# Side-chain recognition between a minibinder and an archaeal DUF4258 protein

Target, a DUF4258 domain-containing protein from Archaea: MDKEELEEKLKRASEIKFTNHSLFQMKARHIPKDTIVEFVRNERPFDFTIEKDPRGKKYTIGYRISNSRDQYITLKFKNEDIYIITAIISSKKVIDKIRKRLGRWRKKRM

Starting design, a 64-residue minibinder: NPEEEYLRFFSLSDEEKIDEMIEEAGENKPEVLESEDVPRKIVIMIRRHSANLYEAVEEAKASQ

This is the structural model for those sequences.
Amino acid sequence: MDKEELEEKLKRASEIKFTNHSLFQMKARHIPKDTIVEFVRNERPFDFTIEKDPRGKKYTIGYRISNSRDQYITLKFKNEDIYIITAIISSKKVIDKIRKRLGRWRKKRM
Amino acid sequence: NPEEEYLRFFSLSDEEKIDEMIEEAGENKPEVLESEDVPRKIVIMIRRHSANLYEAVEEAKASQ
């Protein structure tokens, strides 16, 4: 599946539904439901990956918010609807934290 | 037990979640750690792992 096929599939979906898990996490992270709906319906992703497993395909999709912030959403398609499973904003703070942890891990292996 | 693993992982700090995904990549997905955009790939791994844990809990409930 390429990016254009994913974009078409997202736009053709009937409804966007949110799992209780996603709603809890989004509230804790101050991510409004309406912004997720807007990204999925009206914005073009810059990044996406597909994970296949026995429960079906999951899609982790990245949307640009700004130069330093990206919206990542994990979703699946079920009964022609979109189910939002998780969401996070990937910021410079998050990226820097990962770089620091990776550096420590690499040093321990040396 | 999927509920115990979900609660365990959910209760981890951001740093702890990052550490677990880095360790997982080092053991099972070394190409992630050798790529050009490791931080982005770790973010993706955390999201996918969280989603997998949630679905495992829901699957277990549906089988009751």

The site combined a sheet face with helices on either side. The target's strands presented T60, T74 and T86 among the more hydrophobic Y72, I85 and I88, with charged E51, K58 and K76 nearby. One helical region offered H21, F24, Q25 and R29, while the other mixed nonpolar I95, I98, L102 and W105 with basic K97 and R101. Binder helices 1 and 2 met these two regions respectively, and helix 4 ran across the sheet.

All structures and outcomes here reflect a computational view of the interface, and none was measured in a laboratory. Each candidate was made from the best design so far, called the current lead, and compared with it.

## 1. E15D and R48M

Predicted affinity with E15D and R48M showed a large improvement over the starting design. Binder R48 had formed a salt bridge with target E51, whereas M48 lay along target T49 to E51 and K58 to T60, as suits a flexible, nonpolar chain on a sheet. Binder D15 kept the salt bridge to target K97 and added one to R101. Either change could have driven the gain, and both were carried forward.

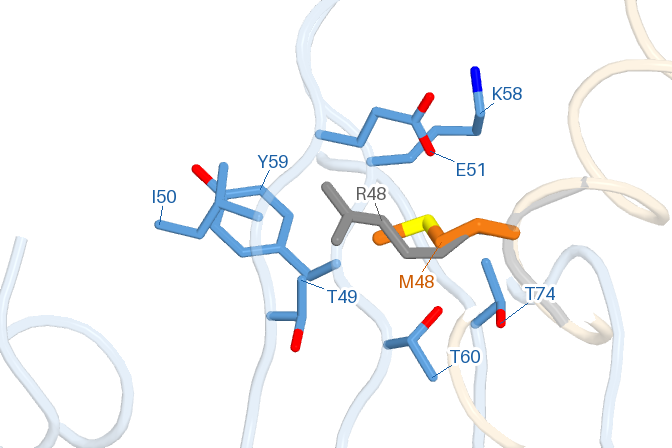
R48M is shown with the old side chain in gray, the new one in orange, and target residues including T49, E51, K58 and T60 in blue. Only one of the repeated predictions is pictured each time, with dashes for its possible hydrogen bonds; only those that persist from model to model count as bonds in the text.

## 2. F10L and R47A

The complex bearing F10L and R47A was predicted to be far looser than with the current lead. Binder F10 had touched target H21, and binder R47 had rested on target T60 and I88, despite the like charge of target R29 nearby. The candidate could not be placed reliably. Alanine may have left too little against the sheet, but its effect was not isolated, and neither mutation was kept.

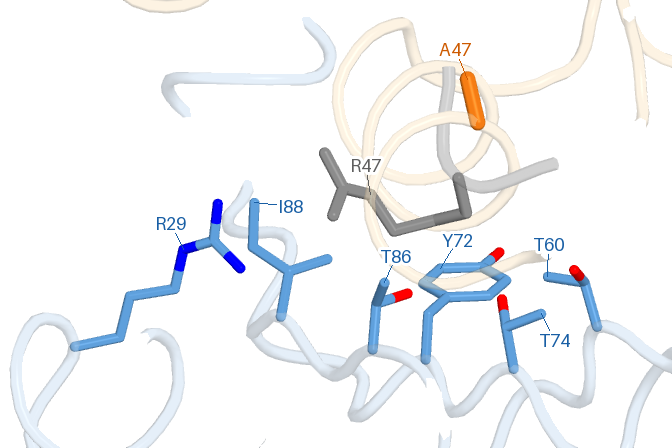
R47A is overlaid on the earlier design's pose, near target R29, T60 and I88.

## 3. R47N and N52K

Per the model, binding after R47N and N52K moved upward from the current lead. Binder N47 hydrogen-bonded to target T74 and fitted against T86, A87 and I88. A neutral amide plausibly suited this threonine-rich patch, and it removed a positive charge from beside target R29. Binder K52 replaced hydrogen bonds to target E51 and K58 with a salt bridge to E51. The pair entered the lead together.

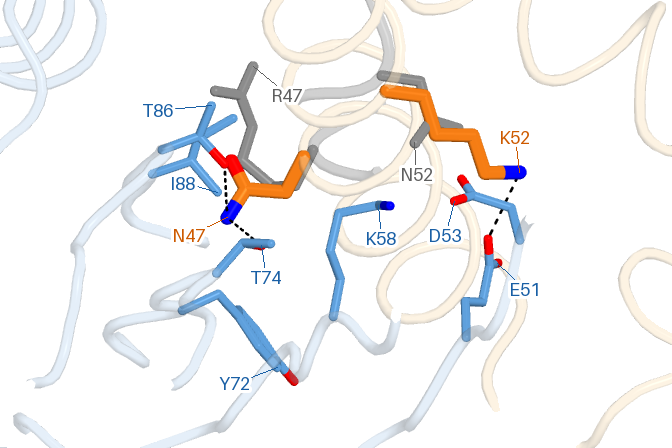
R47N and N52K appear with target E51, K58, T74, T86 and I88.

## 4. R40E and Y54K

R40E and Y54K made the binder's predicted hold on the target far worse. Binder R40 had leaned on target Y72, and binder Y54 on target T19 and H21. No dependable arrangement emerged for the replacements. Since R40 had paired with target D47 in the starting design, repulsion after the charge reversal was one possible cause. The lead was unchanged.

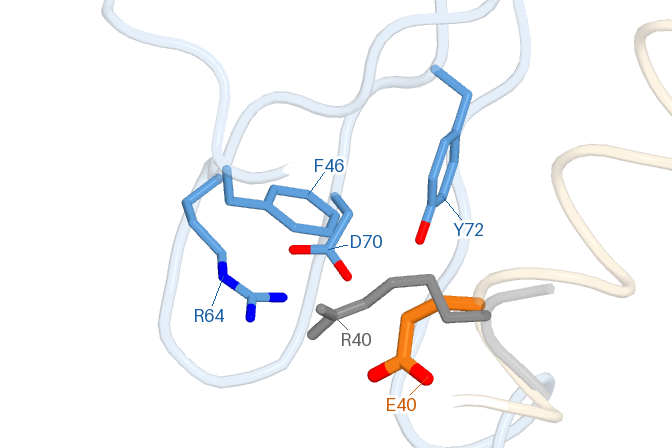
R40E is shown among target F46, R64, D70 and Y72.

## 5. F10L and I22F

The candidate with F10L and I22F was expected to bind worse than the current lead. Binder I22 had sat against target R101, L102 and W105, while F22 gained I98 and left W105. Binder E23 also lost its hydrogen bond to W105, and binder D15 its salt bridge to R101, suggesting that the ring disturbed the fit of helix 2. Binder L10 only grazed target H21 and Q25, where F10 had packed against Q25. Both mutations were dropped.

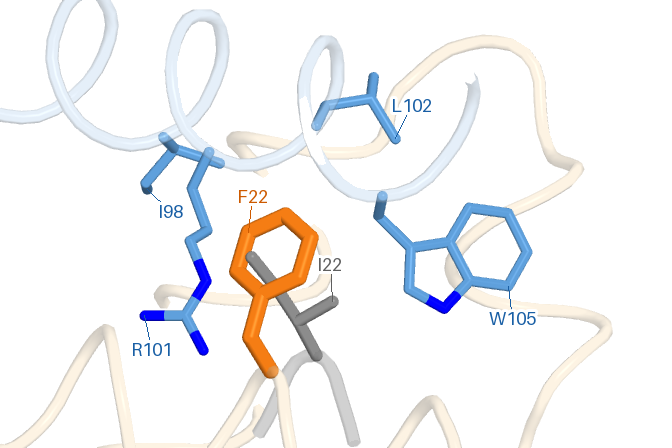
I22F is drawn beside target I98, R101, L102 and W105.

## 6. N47F and E55W

Predicted affinity with N47F and E55W declined steeply from the current lead. Phenylalanine could not reproduce the hydrogen bond from binder N47 to target T74, nor tryptophan the salt bridges from binder E55 to target K58 and K76. Lost polar pairing and added bulk were both plausible causes, although the modelled complex was too uncertain to show new contacts. The candidate was set aside.

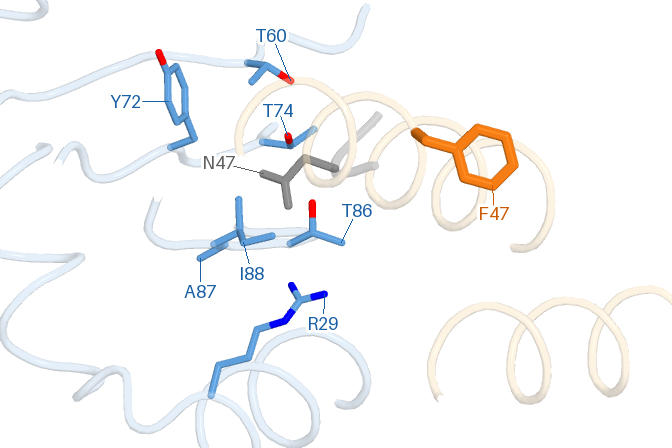
N47F is superimposed on the earlier design's pose, with target T74, T86, A87 and I88.

## 7. Y6Q and P39D

With Y6Q and P39D, the computed complex was much looser than with the current lead, which stayed in place. Binder Y6 had packed against target H21 and hydrogen-bonded to it, and binder P39 had nestled among target I95, I98 and R99. The new residues could not be located with confidence. Aspartate would bring a charge against the isoleucines and glutamine would remove an aromatic surface, so either may have been costly.

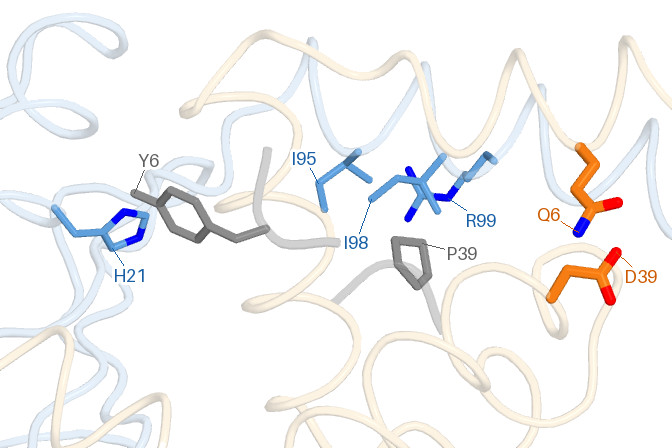
P39D and Y6Q are laid onto the earlier design's pose, with target H21, I95, I98 and R99.

## 8. I42V and N47L

Modelled binding after I42V and N47L moved sharply downward, and no trustworthy binding geometry remained. Valine shortened binder residue 42, which had touched target I98. Leucine resembled binder N47 in size but lacked the amide that bonded to target T74. This hinted that polarity mattered at position 47, though the accompanying mutation prevented a firm assignment. Neither was retained.

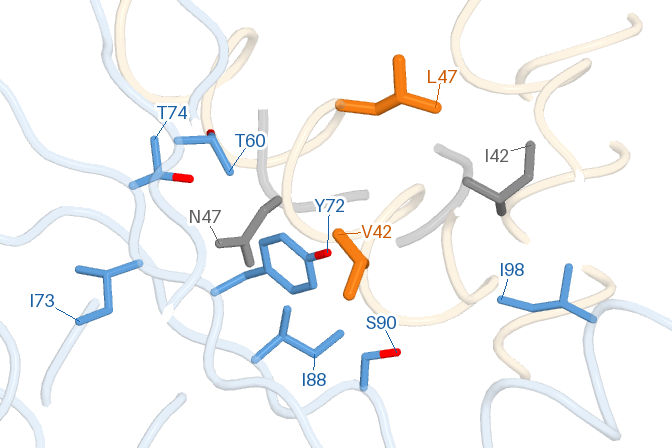
N47L and I42V are overlaid on the earlier design's pose, near target T74, I88 and I98.

## 9. V38K and E59P

V38K and E59P were predicted to make the design bind far worse. Binder V38 had made a nonpolar contact with target L102, and binder E59 a salt bridge with target R55. With no reliable structure for the candidate, the reasons could only be inferred: lysine put a charge at a hydrophobic contact, while proline removed an ion pair and may have distorted helix 4. The current lead stood.

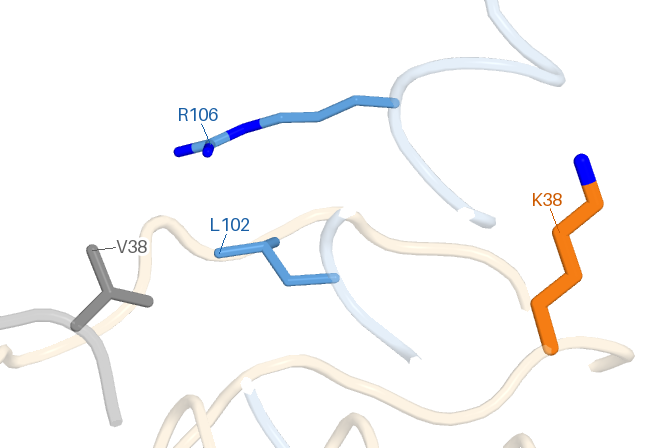
V38K is placed on the earlier design's pose, beside target L102 and R106.

## 10. F10L and Y54V

The candidate with F10L and Y54V was expected to bind better than the current lead. Binder L10 reached target F24, Q25 and A28, where F10 had met only Q25. Binder V54 settled on target I85, giving up the tyrosine's contacts with T19 and H21.

Elsewhere, binder I46 gained target I88, and binder N47 added hydrogen bonds to the backbone of target T86 and A87, although binder Y6 lost its hydrogen bond to target H21. The smaller side chains may have let helix 4 sit more closely on the sheet. Both mutations were carried forward.

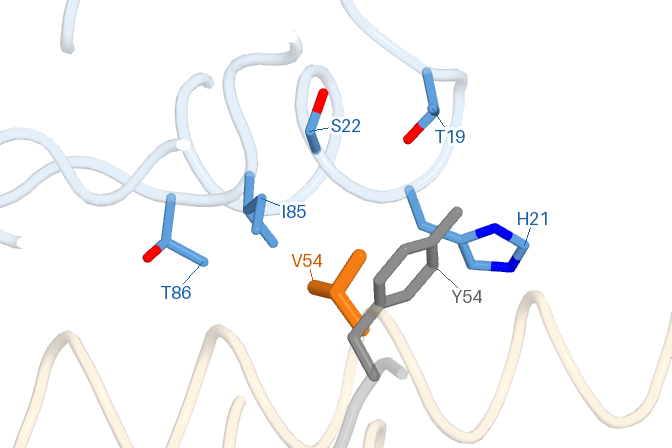
Y54V is shown with target T19, H21, I85 and T86.

## 11. L10F and D14Q

Predicted affinity with L10F and D14Q showed no real departure from the current lead, which was kept. Binder F10 again touched only target Q25, losing F24 and A28. Binder Q14 held target K97 through a hydrogen bond in place of a salt bridge. The tolerated return of phenylalanine suggested, without proving, that Y54V had mattered more in candidate 10.

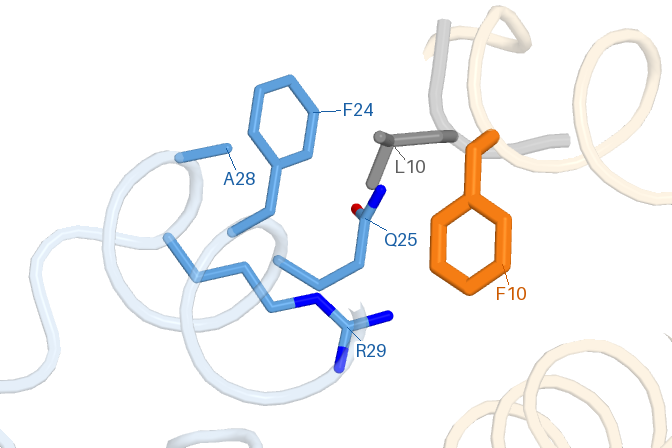
L10F appears next to target F24, Q25, A28 and R29.

## 12. L10W and E55V

The complex bearing L10W and E55V was modelled as far looser than with the current lead. Binder V55 merely brushed target K58 and I85, and the glutamate's salt bridges to target K58 and K76 were gone. Binder W10 kept only target F24, and binder N47 lost its bond to the backbone of target T86. Leaving the lysines without their acidic partner was a likely cost, though tryptophan may have contributed. The pair was discarded.

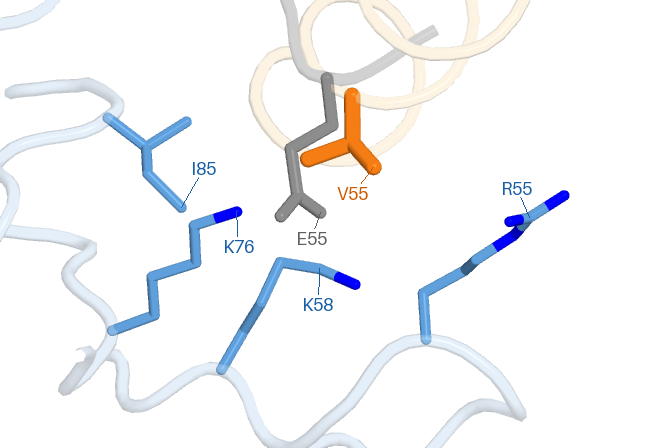
E55V is drawn with target R55, K58, K76 and I85.

## 13. L10I and V43F

Per the model, binding after L10I and V43F moved downward. Binder F43 kept the valine's contacts with target Y72, I88 and S90 and extended to I89, V94, I95 and I98. However, binder P39 lost target I95, binder I46 lost target I88, and binder I10 made no lasting contact. The ring may have gained its reach at its neighbours' expense. The lead remained as it was.

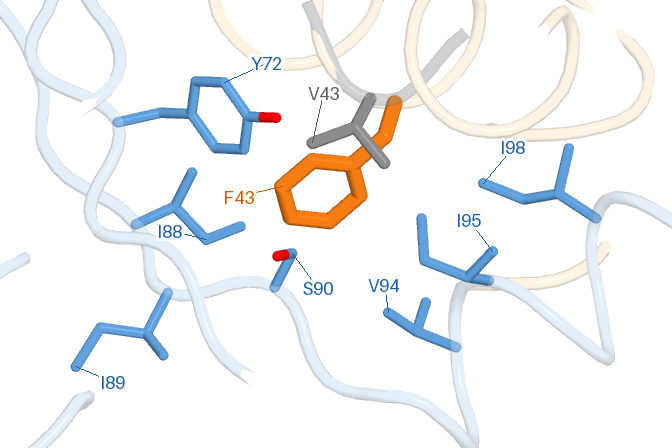
V43F is shown among target Y72, I88, S90, V94, I95 and I98.

## 14. L10W and M48N

L10W and M48N made predicted binding worse. This time binder W10 covered target F24, Q25 and A28 and added R29. Binder N48 exchanged methionine's packing against target E51 and K58 for hydrogen bonds to E51 and T60, while binder K52 lost its salt bridge to E51. The new bonds perhaps failed to repay those losses, but tryptophan could not be excluded as a cause. Neither mutation was adopted.

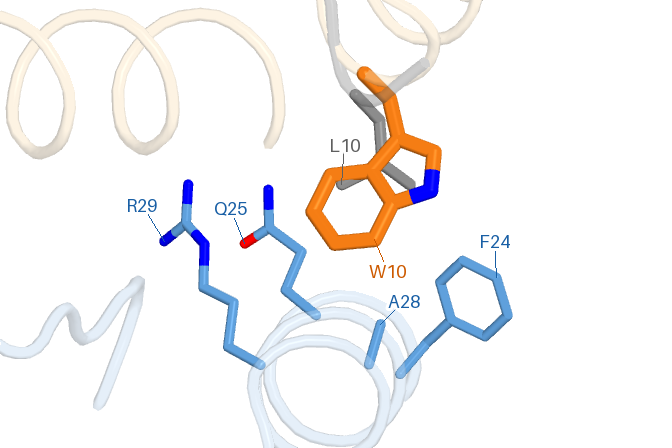
L10W is drawn beside target F24, Q25, A28 and R29.

## 15. I22L and K52R

The candidate with I22L and K52R was expected to bind about as well as the current lead. Binder L22 met target R101, L102 and W105 just as isoleucine had, and binder R52 preserved the salt bridge to target E51. Aliphatic character and positive charge, respectively, seemed to matter more than exact identity. The lead was not replaced.

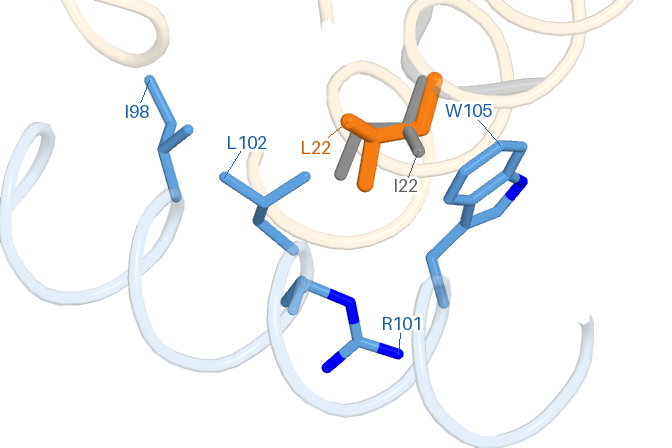
I22L appears with target I98, R101, L102 and W105.

## 16. S50V and E58P

Predicted affinity with S50V and E58P was essentially that of the current lead. Binder V50 kept target T86 and traded serine's hydrogen bond to target R29 for contact with H21. Binder P58 gave up the glutamate's hold on target T19, and binder N47 lost hydrogen bonding to T86, while binder Y6 regained its bond to H21. The contacts did not clearly explain why a helical proline was tolerated. Neither mutation was carried forward.

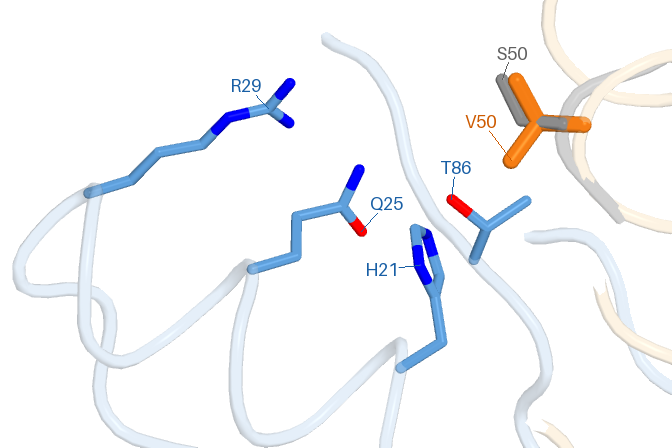
S50V is shown near target H21, Q25, R29 and T86.

## 17. K17E and P39M

With K17E and P39M, the complex was predicted to be much looser than with the current lead, and its geometry was unresolved. Binder K17 had lacked a persistent partner, whereas binder P39 had fitted against target I95, I98 and R99. Loss of the compact proline ring was the more direct explanation, although the charge reversal could have acted indirectly. The candidate was rejected.

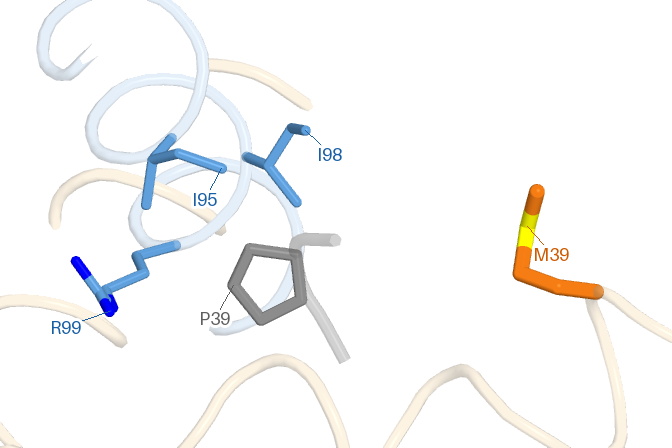
P39M is superimposed on the earlier design's pose, against target I95, I98 and R99.

## 18. N47A and A51P

Modelled binding after N47A and A51P fell far below the current lead. Binder A47 made only a backbone hydrogen bond to target T74, in place of asparagine's network with T74, T86 and A87. Binder P51 kept target I85 but lost T74 and T86, and binder V43 and I46 both parted from target I88. The missing amide, a proline within helix 4, or both may have unseated the helix. Neither mutation was kept.

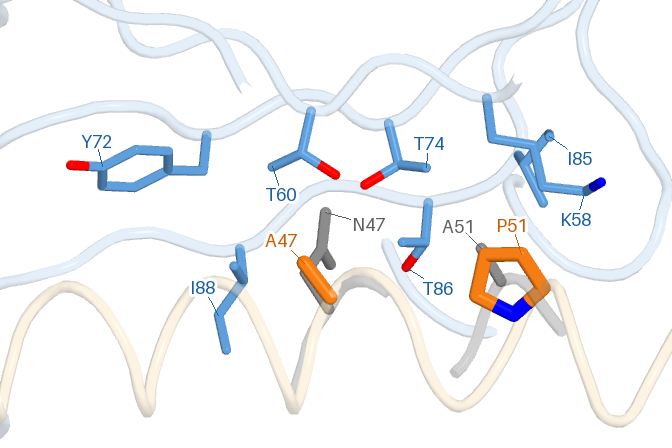
N47A and A51P are drawn with target T74, I85, T86 and I88.

## The resulting design and the target's preferences

Candidate 10 was the best overall. It carried F10L, E15D, R47N, M48 from R48M, N52K and Y54V, and was predicted to bind far better than the starting design, with a confidently modelled interface.

Final design: NPEEEYLRFLSLSDDEKIDEMIEEAGENKPEVLESEDVPRKIVIMINMHSAKLVEAVEEAKASQ

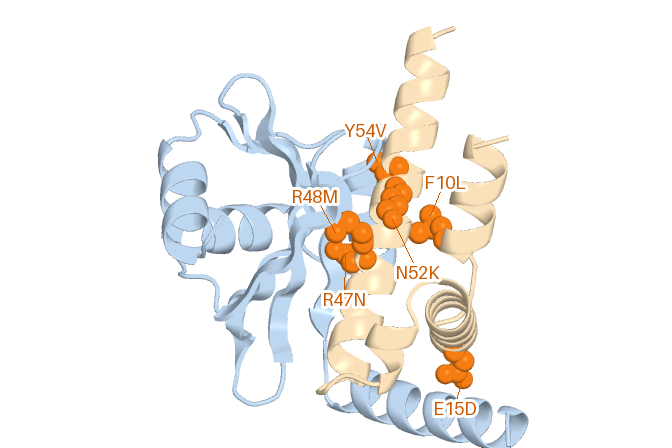
The whole final complex is shown with the target in pale blue, the binder in pale orange, and side chains that differ from the start as orange spheres.

The predictions favored a helix seated closely on the target's sheet, with asparagine at binder position 47 bonding to target T74, T86 and A87. Around it, they favored modest nonpolar side chains at binder V43, I46, M48, A51 and V54. Binder I18, V38, P39, I42 and an isoleucine or leucine at 22 covered the hydrophobic face of the target's C-terminal helical region. On the other flank, binder Y6 met target H21, and position 10 accepted leucine or phenylalanine.

The favored charges were complementary: acids at binder 15 and 19 for target R101, at 55 for target K58 and K76, and at 59 for target R55, with bases at binder 40 for target D47 and at 52 for target E51. Binder positions 14, 50 and 58 appeared more permissive.

Because mutations came in pairs, the liabilities remained inferences. The predictions disfavored candidates that made binder position 47 nonpolar, replaced P39 or E55, reversed the charge at 40, or put lysine at 38, asparagine at 48 or proline at 51. They also disfavored those with phenylalanine at 22 or 43 or tryptophan at 10, even where the larger ring touched more of the target.